Student: What is the target, and where does the binder sit?

Tutor: It is TssJ, a type VI secretion system lipoprotein from Chromatiaceae. The site spans a helical patch, neighbouring strands and loops.

Student: The target sequence is: MPVSARRRQILTGLIALPAVLAAACGKKPEVRPAPPPDKPPPKLSVEIRADGNANRGPSGKGLPVVVRVYTLKSAGVFNTSDFYSLFDKDAAVLGADLIARDEMTLAPGQSLPLERGLNAGAGYLGVVAAFRDIDHSLWREALRLNPGVDNRVLIEVGASKVSIRHQ

The starting 79-residue minibinder is: QEEDEDYRRIEREVRKLIAELKRELREARERGESDEAIDALLARFYVKLQRLFYENRPKLSDRERRKFKQIMDDFFLLR

Co-folded model of the target and the binder:
């Protein structure tokens, strides 16, 4: 997809393939196609809230800010990557850690929801905010998720700091 | 005052980004897109500008970095 508006739909979760089923003959007790899930996965509910002075500009007024939320198996690579490598090449940098990716832009004072099923293997959320002054901002944070249960999460975007916590 | 050829090359790239942004803003306004869509457009182009600064920052003098930072500070006035 050549247009940036379509980036929000990069879905890198493992997709259960239909069984290619060997209806079969030959009993291989350990090799079956993955069955479809018996129950829907737990929910992940995120509120992303930008302060009135979010991404504060030189006049003191808030500015619009791009926010990305990553669903990750592990947070080590996320926590040690530099901003531009991560922001420009997130799939390559995060590799197998990357389960899902969501991007939104918030105006100062805006709140947006993000709701989805919690993917199997989801260990962390990582948030990145593209602040105007990356060098003097706390532009990322990761949060360990509670596996197997619903997770409710708050992301707050301040003047130069993004934070993430359980609600 | 002396000018760095690296800075002039980067300045040309900034001018190209701003020209593209202005075209896209005009088109978005002609389509009647919301204030949120306009803000999203500005924010996306700002990240491209930040990348240019970050990638070229070691090649720039302190004076040139301040000039670039002023361009970045004024960017949202293009709204």
């Amino acid at each position: 997809m050549p247009v940036s508006a379509r980036r929000r739909q990069i879905l890198t979760g493992l997709i259960a393939l239909p069984a290619v089923l060997a209806a079969a003959c030959g009993k291989k007790p350990e090799v079956r196609p993955a069955p479809p899930p018996d129950k829907p996965p737990p929910k992940l509910s995120v509120e992303i809230r930008a302060d009135g002075n979010a991404n504060r500009g030189p006049s003191g007024k808030g500015l619009p800010v791009v926010v990305r939320v990553y669903t990750l198996k592990s947070a080590g690579v996320f926590n040690t990557s530099d901003f531009y490598s991560l922001f420009d090449k997130d799939a390559a940098v995060l590799g197998a850690d990357l389960i899902a990716r969501d991007e939104m832009t918030l105006a100062p004072g805006q709140s947006l929801p993000l709701e989805r099923g919690l993917n199997a293997g989801a260990g962390y959320l990582g948030v990145v905010a593209a602040f105007r002054d990356i060098d003097h901002s706390l532009w990322r944070e990761a949060l360990r998720l509670n596996p197997g249960v619903d997770n409710r999460v708050l992301i707050e975007v301040g003047a130069s700091k993004v934070s993430i916590r359980h609600q | 005052q002396e000018e760095d050829e690296d800075y002039r090359r980067i300045e040309r790239e900034v001018r190209k980004l701003i020209a593209e942004l202005k075209r896209e803003l005009r088109e978005a306004r002609e389509r009647g897109e919301s204030d949120e869509a306009i803000d999203a457009l500005l924010a996306r182009f700002y990240v491209k500008l930040q990348r240019l600064f970050y990638e070229n920052r070691p090649k720039l003098s302190d004076r040139e970095r301040r000039k670039f930072k002023q361009i970045m500070d004024d960017f949202f006035l293009l709204r």

Tutor: The binder's second helix runs across target P64, T105, F87, Y84 and D88, while its third meets target P58, L63, P64 and R132. All structures and binding outcomes here are predictions, with no measurements behind them.

Student: Binder Y54 rests against target Y84. How does Y54->H compare with the starting design?

Tutor: It is predicted to outperform it and becomes the running best. Histidine still touches Y84, so a smaller ring may fit better, though the contacts don't show why.

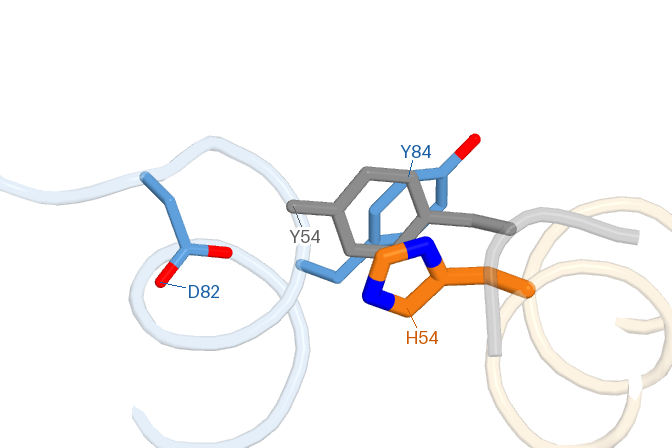
Y54->H beside target D82 and Y84, with the old side chain gray, the new one orange and target residues blue. Only one of the repeated predictions is pictured each time, with dashes for its possible hydrogen bonds; only those that persist from model to model count as bonds in the text.

Student: Binder A43 touches target P64. Is the A43->Y mutant a stronger binder than the running best?

Tutor: No, it is predicted to be far weaker, and the binder cannot be placed reliably. Tyrosine probably needs more room than this spot offers.

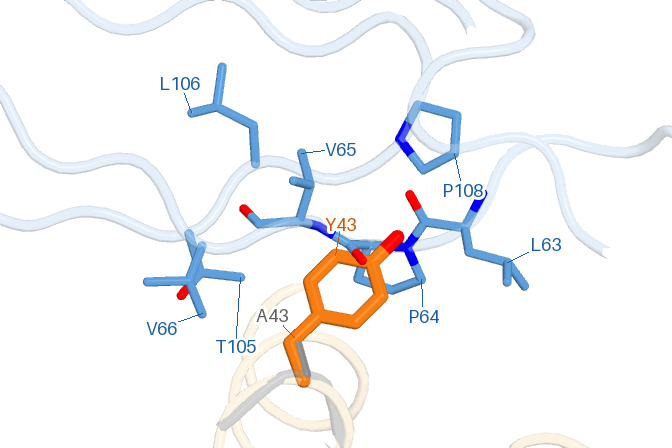
A43->Y laid onto the earlier pose, near target P64, V66 and T105.

Student: Binder Q50 hydrogen-bonds to the backbone of target F131 and R132, and H54 touches target Y84. If we make Q50->M and H54->K, do we lose affinity?

Tutor: Yes, predicted affinity falls. Methionine lies against Y84, R132 and I134 without those bonds, and lysine still meets Y84. This pair alone can't tell us which mutation costs more.

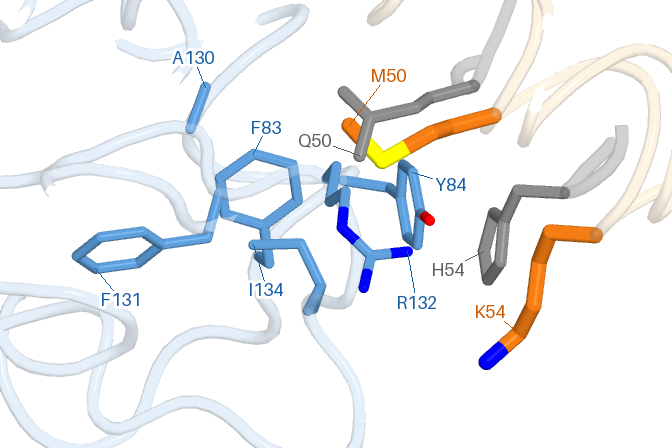
Q50->M and H54->K with target Y84, F131, R132 and I134.

Student: Binder R51 forms a salt bridge with target D88, and F76 covers target L63 and P64. Which binds more strongly, R51->H with F76->I or the running best?

Tutor: The running best, by prediction. H51 touches Y84 and trades the salt bridge for a hydrogen bond to D88, while I76 shifts from P64 to P58, keeping L63. Binder Y46 also loses its bond to the target R132 backbone. Either mutation could be responsible.

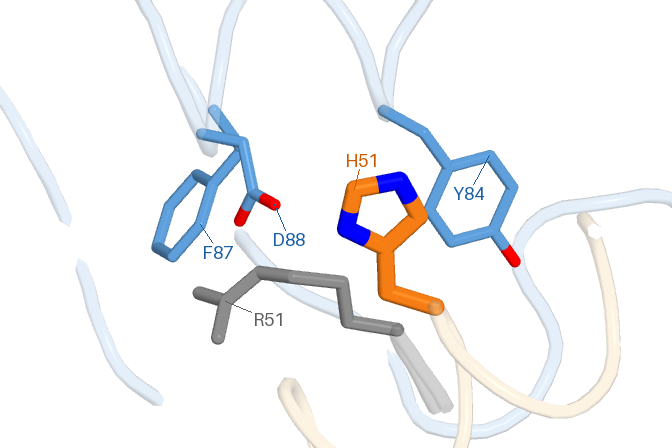
R51->H with target Y84, F87 and D88.

Student: What is your verdict on F76->K, at that same L63 and P64 contact?

Tutor: A large predicted hindrance, leaving no dependable pose. A charged, flexible chain is probably a poor cover for those nonpolar target residues.

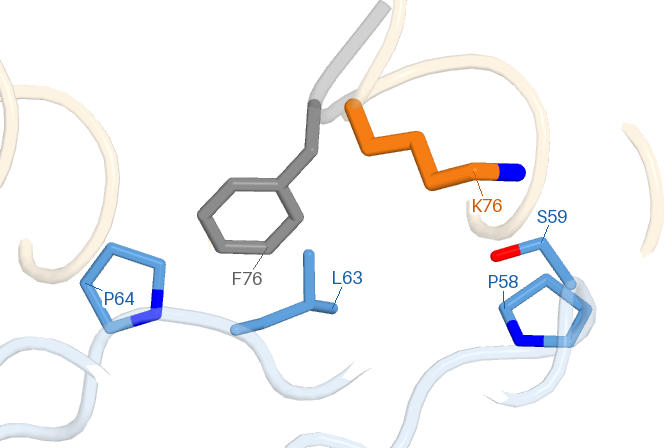
F76->K near target P58, L63 and P64.

Student: Binder H54 leans on target Y84. How does H54->N compare?

Tutor: It probably underperforms the running best. Asparagine still reaches Y84, and a like-charge approach between binder K69 and target R132 even disappears. Perhaps a compact ring suits Y84 better than an amide.

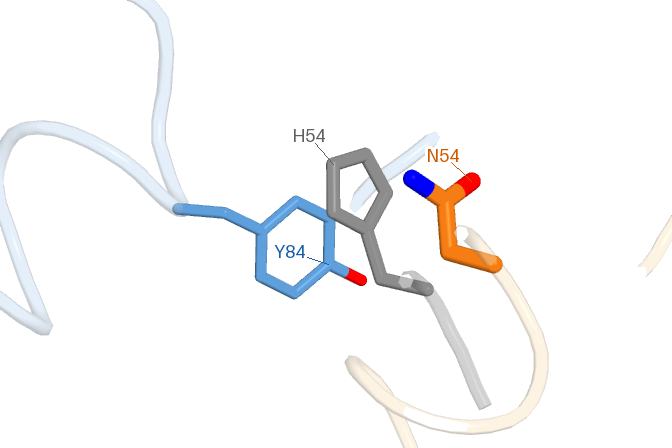
H54->N beside target Y84.

Student: Binder R51 pairs with target D88. Is the R51->K mutant stronger?

Tutor: Yes, it is predicted to be stronger, and becomes the running best. Lysine keeps the salt bridge. Its slimmer tip may fit more easily, but the contacts are unchanged.

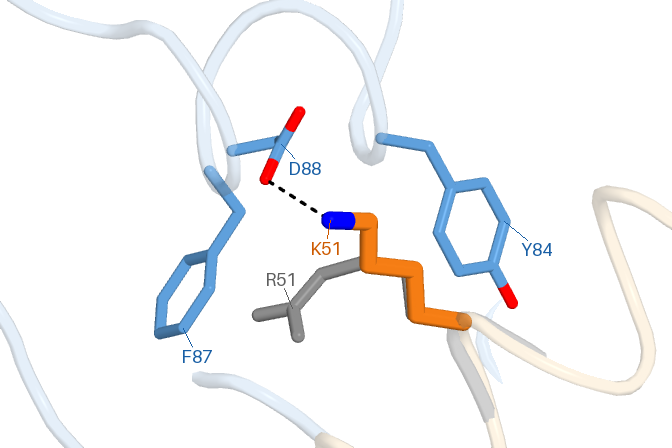
R51->K with target Y84, F87 and D88.

Student: If we make Q50->M alone, where glutamine bonds to the target F131 and R132 backbone, do we lose affinity?

Tutor: No, predicted affinity is about the same, and we keep glutamine. Methionine nestles against target F83 and R132, perhaps offsetting the lost bonds. This points to H54->K as the earlier pair's problem, although position 51 has changed since.

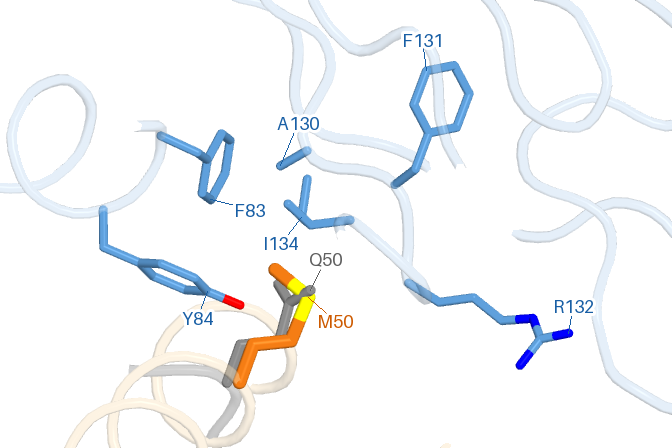
Q50->M with target F83, F131 and R132.

Student: Binder D35 has no lasting target contact, and R44 only grazes target V66 and E103. How does D35->S with R44->H rank?

Tutor: The mutant appears stronger in the prediction, and both mutations carry forward. H44 settles against V66 and hydrogen-bonds to E103, while S35 stays out of contact. Histidine is the more obvious explanation, but neither mutation is tested alone.

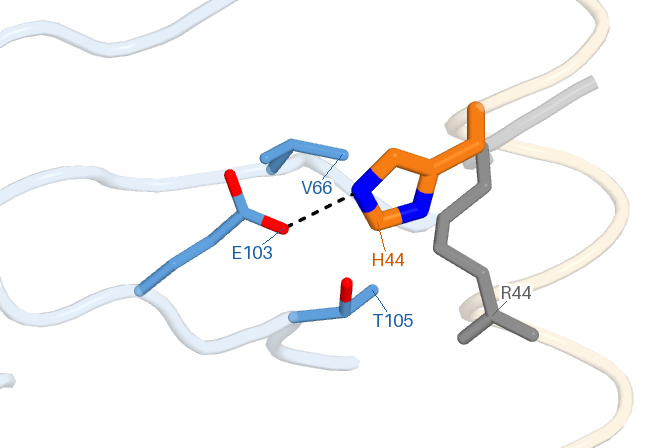
R44->H with target V66, E103 and T105.

Student: Binder D73 touches target P58 and forms a salt bridge with target R132. Is D73->I a help or a hindrance?

Tutor: A large predicted hindrance. Isoleucine keeps P58 but cannot pair with R132. Binder A43 and F76 lose target P64, and Q50 moves a backbone bond from R132 to I134. The salt bridge may anchor this side of the interface.

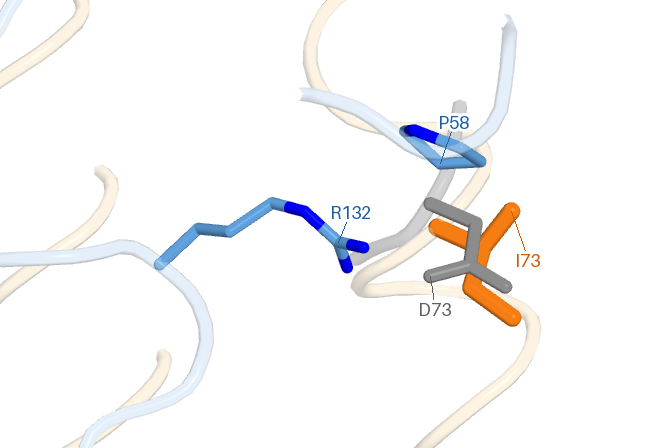
D73->I with target P58 and R132.

Student: How does F76->Y compare, at the ring covering target L63 and P64?

Tutor: It probably matches the running best, so phenylalanine stays. Tyrosine keeps both contacts despite small shifts elsewhere, which suggests the ring matters and the hydroxyl is tolerated.

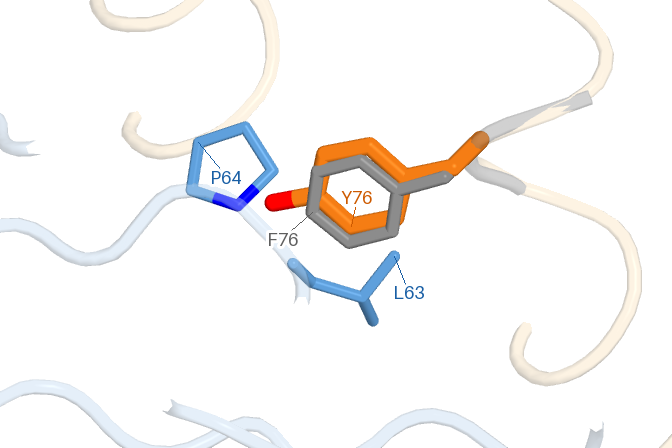
F76->Y with target L63 and P64.

Student: Is D73->Y stronger, replacing the aspartate that meets target P58 and R132?

Tutor: No, it is predicted to be far weaker. Tyrosine, like isoleucine, touches P58 without the salt bridge. Two different uncharged replacements now point to the negative charge as important.

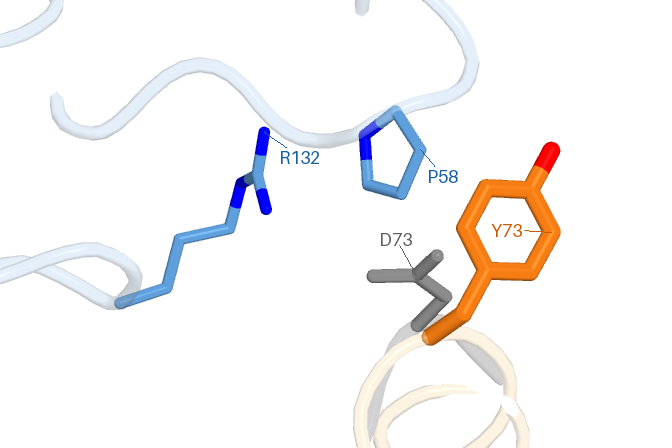
D73->Y with target P58 and R132.

Student: Binder A43 sits against target P64. If we make A43->V, do we lose affinity?

Tutor: No, we are predicted to gain it, and this becomes the running best. Valine reaches both P64 and V66, apparently filling a space too small for tyrosine. Binder H44 shifts from V66 to target F87, and Q50 leaves R132 to touch Y84 and bond to the I134 backbone.

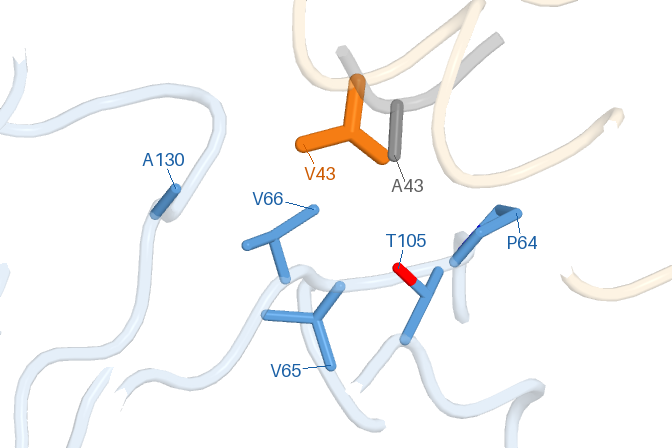
A43->V with target P64, V66 and T105.

Student: Binder K69 makes no consistent target contact. How does K69->L rank?

Tutor: The running best is predicted to bind far more strongly. Leucine makes no consistent contact either, so the interface doesn't explain the drop.

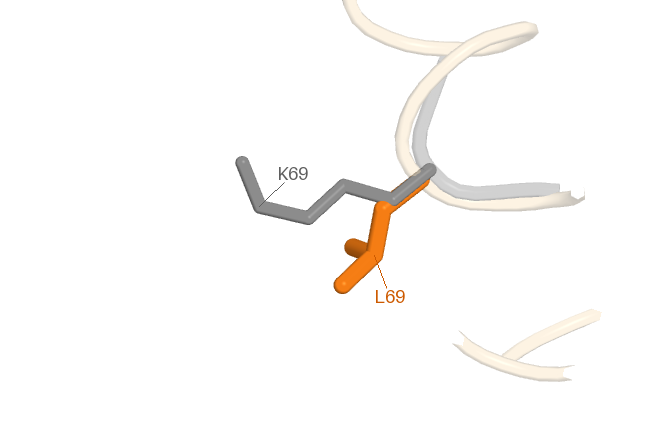
K69->L, with no target residue close enough to draw.

Student: Binder M72 also lacks a regular target partner. What is your verdict on M72->I?

Tutor: A predicted hindrance. Isoleucine gains no partner, and binder Q50 switches a backbone bond from target F131 to R132. The branched side chain might disturb how the binder's helices fit together.

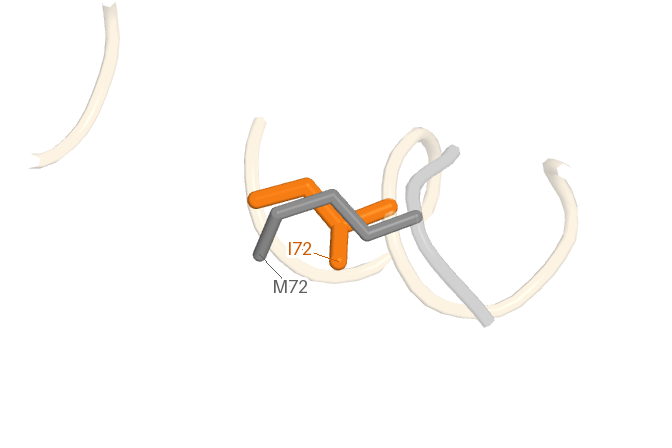
M72->I, with no target residue close enough to draw.

Student: Binder Q50 now touches target Y84 and I134 and bonds to the F131 and I134 backbone. How does Q50->L compare?

Tutor: It probably underperforms the running best by a wide margin. Only the Y84 contact remains. Methionine was tolerated without those bonds, so leucine's shorter, branched shape may be unable to compensate for them.

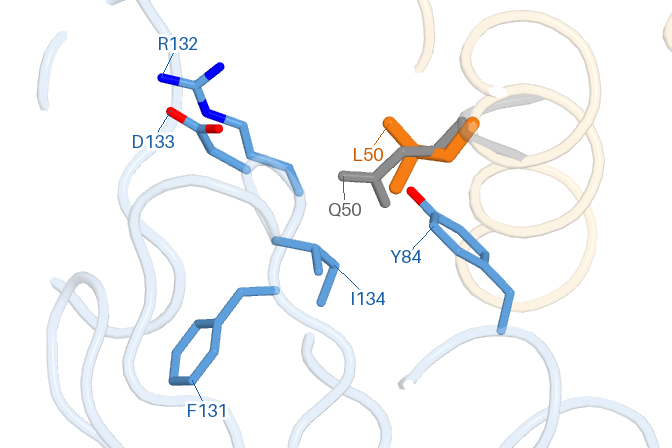
Q50->L with target Y84, F131 and I134.

Student: Binder A40 lies against target T105. Is the A40->L mutant stronger?

Tutor: No, far weaker in the prediction. Leucine merely brushes V66 and T105, and binder H44 loses both target F87 and its bond to E103. The added bulk probably pushes this stretch of helix away.

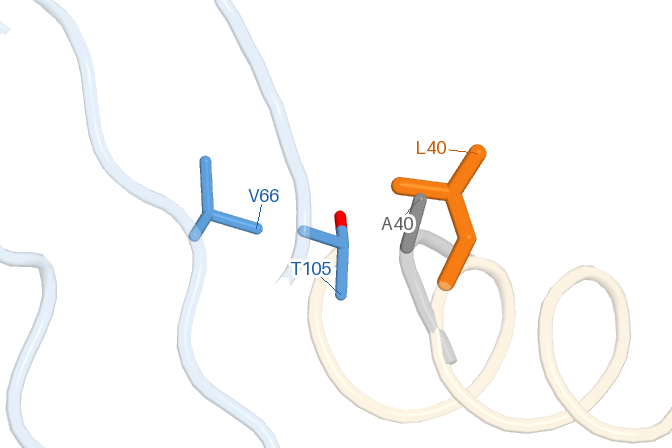
A40->L with target V66 and T105.

Student: If we combine A40->N, at the T105 contact, with K69->L, where lysine has no steady partner, do we lose affinity?

Tutor: Yes, predicted affinity falls sharply, and the binder adopts a different pose. N40 has no lasting contact, while L69 meets target R132. K69->L alone already has a large predicted cost, so asparagine's share is unclear.

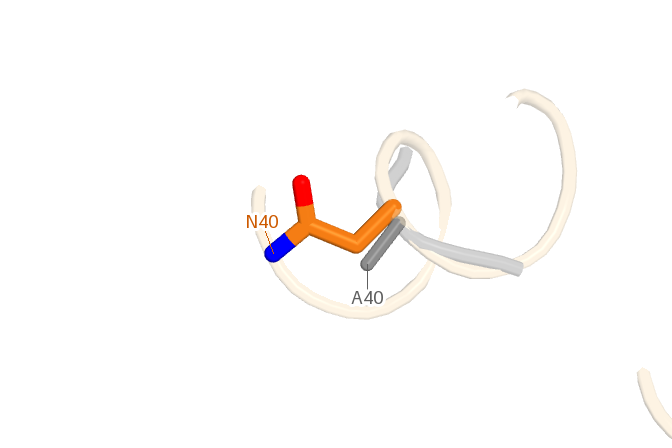
A40->N with the old binder laid onto the new pose, and no target residue close enough to draw.

Student: Which design is best overall?

Tutor: The one carrying D35->S, A43->V, R44->H, R51->K and Y54->H. It is predicted to bind far better than the start, with a confidently modelled interface.

Its sequence is: QEEDEDYRRIEREVRKLIAELKRELREARERGESSEAIDALLVHFYVKLQKLFHENRPKLSDRERRKFKQIMDDFFLLR

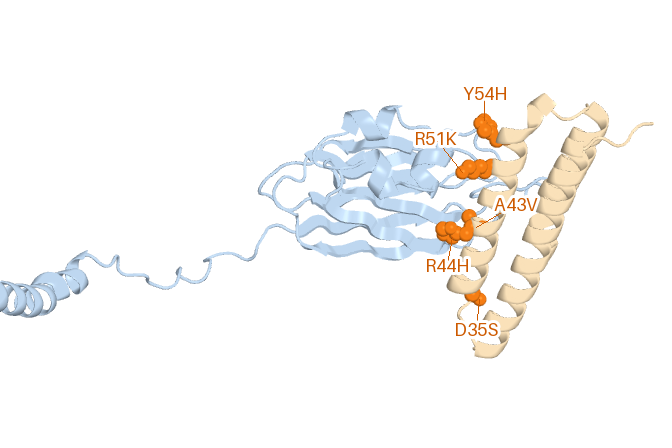
The final complex, with the target pale blue, the binder pale orange and the changed side chains as orange spheres.

Student: What does this target want from a binder?

Tutor: Along the second helix, the predictions favor a small alanine at binder position 40 against target T105, and valine at 43 against P64 and V66. They favor lysine at 51 for D88, histidine at 54 for Y84, and glutamine at 50 for the loop backbone, with methionine tolerated there earlier. Histidine at 44 bonds to E103, though its gain is shared with D35->S. Binder Y46 and V47 meet target R132 and F87, but no mutant tests them.

On the third helix, the predictions favor aspartate at 73 for target R132 and an aromatic ring at 76 over L63 and P64. They disfavor bulk at 40, a large ring at 43, leucine at 50, asparagine at 54, lysine at 76 and losing the charge at 73. They also favor keeping binder K69 and M72, even though neither steadily touches the target.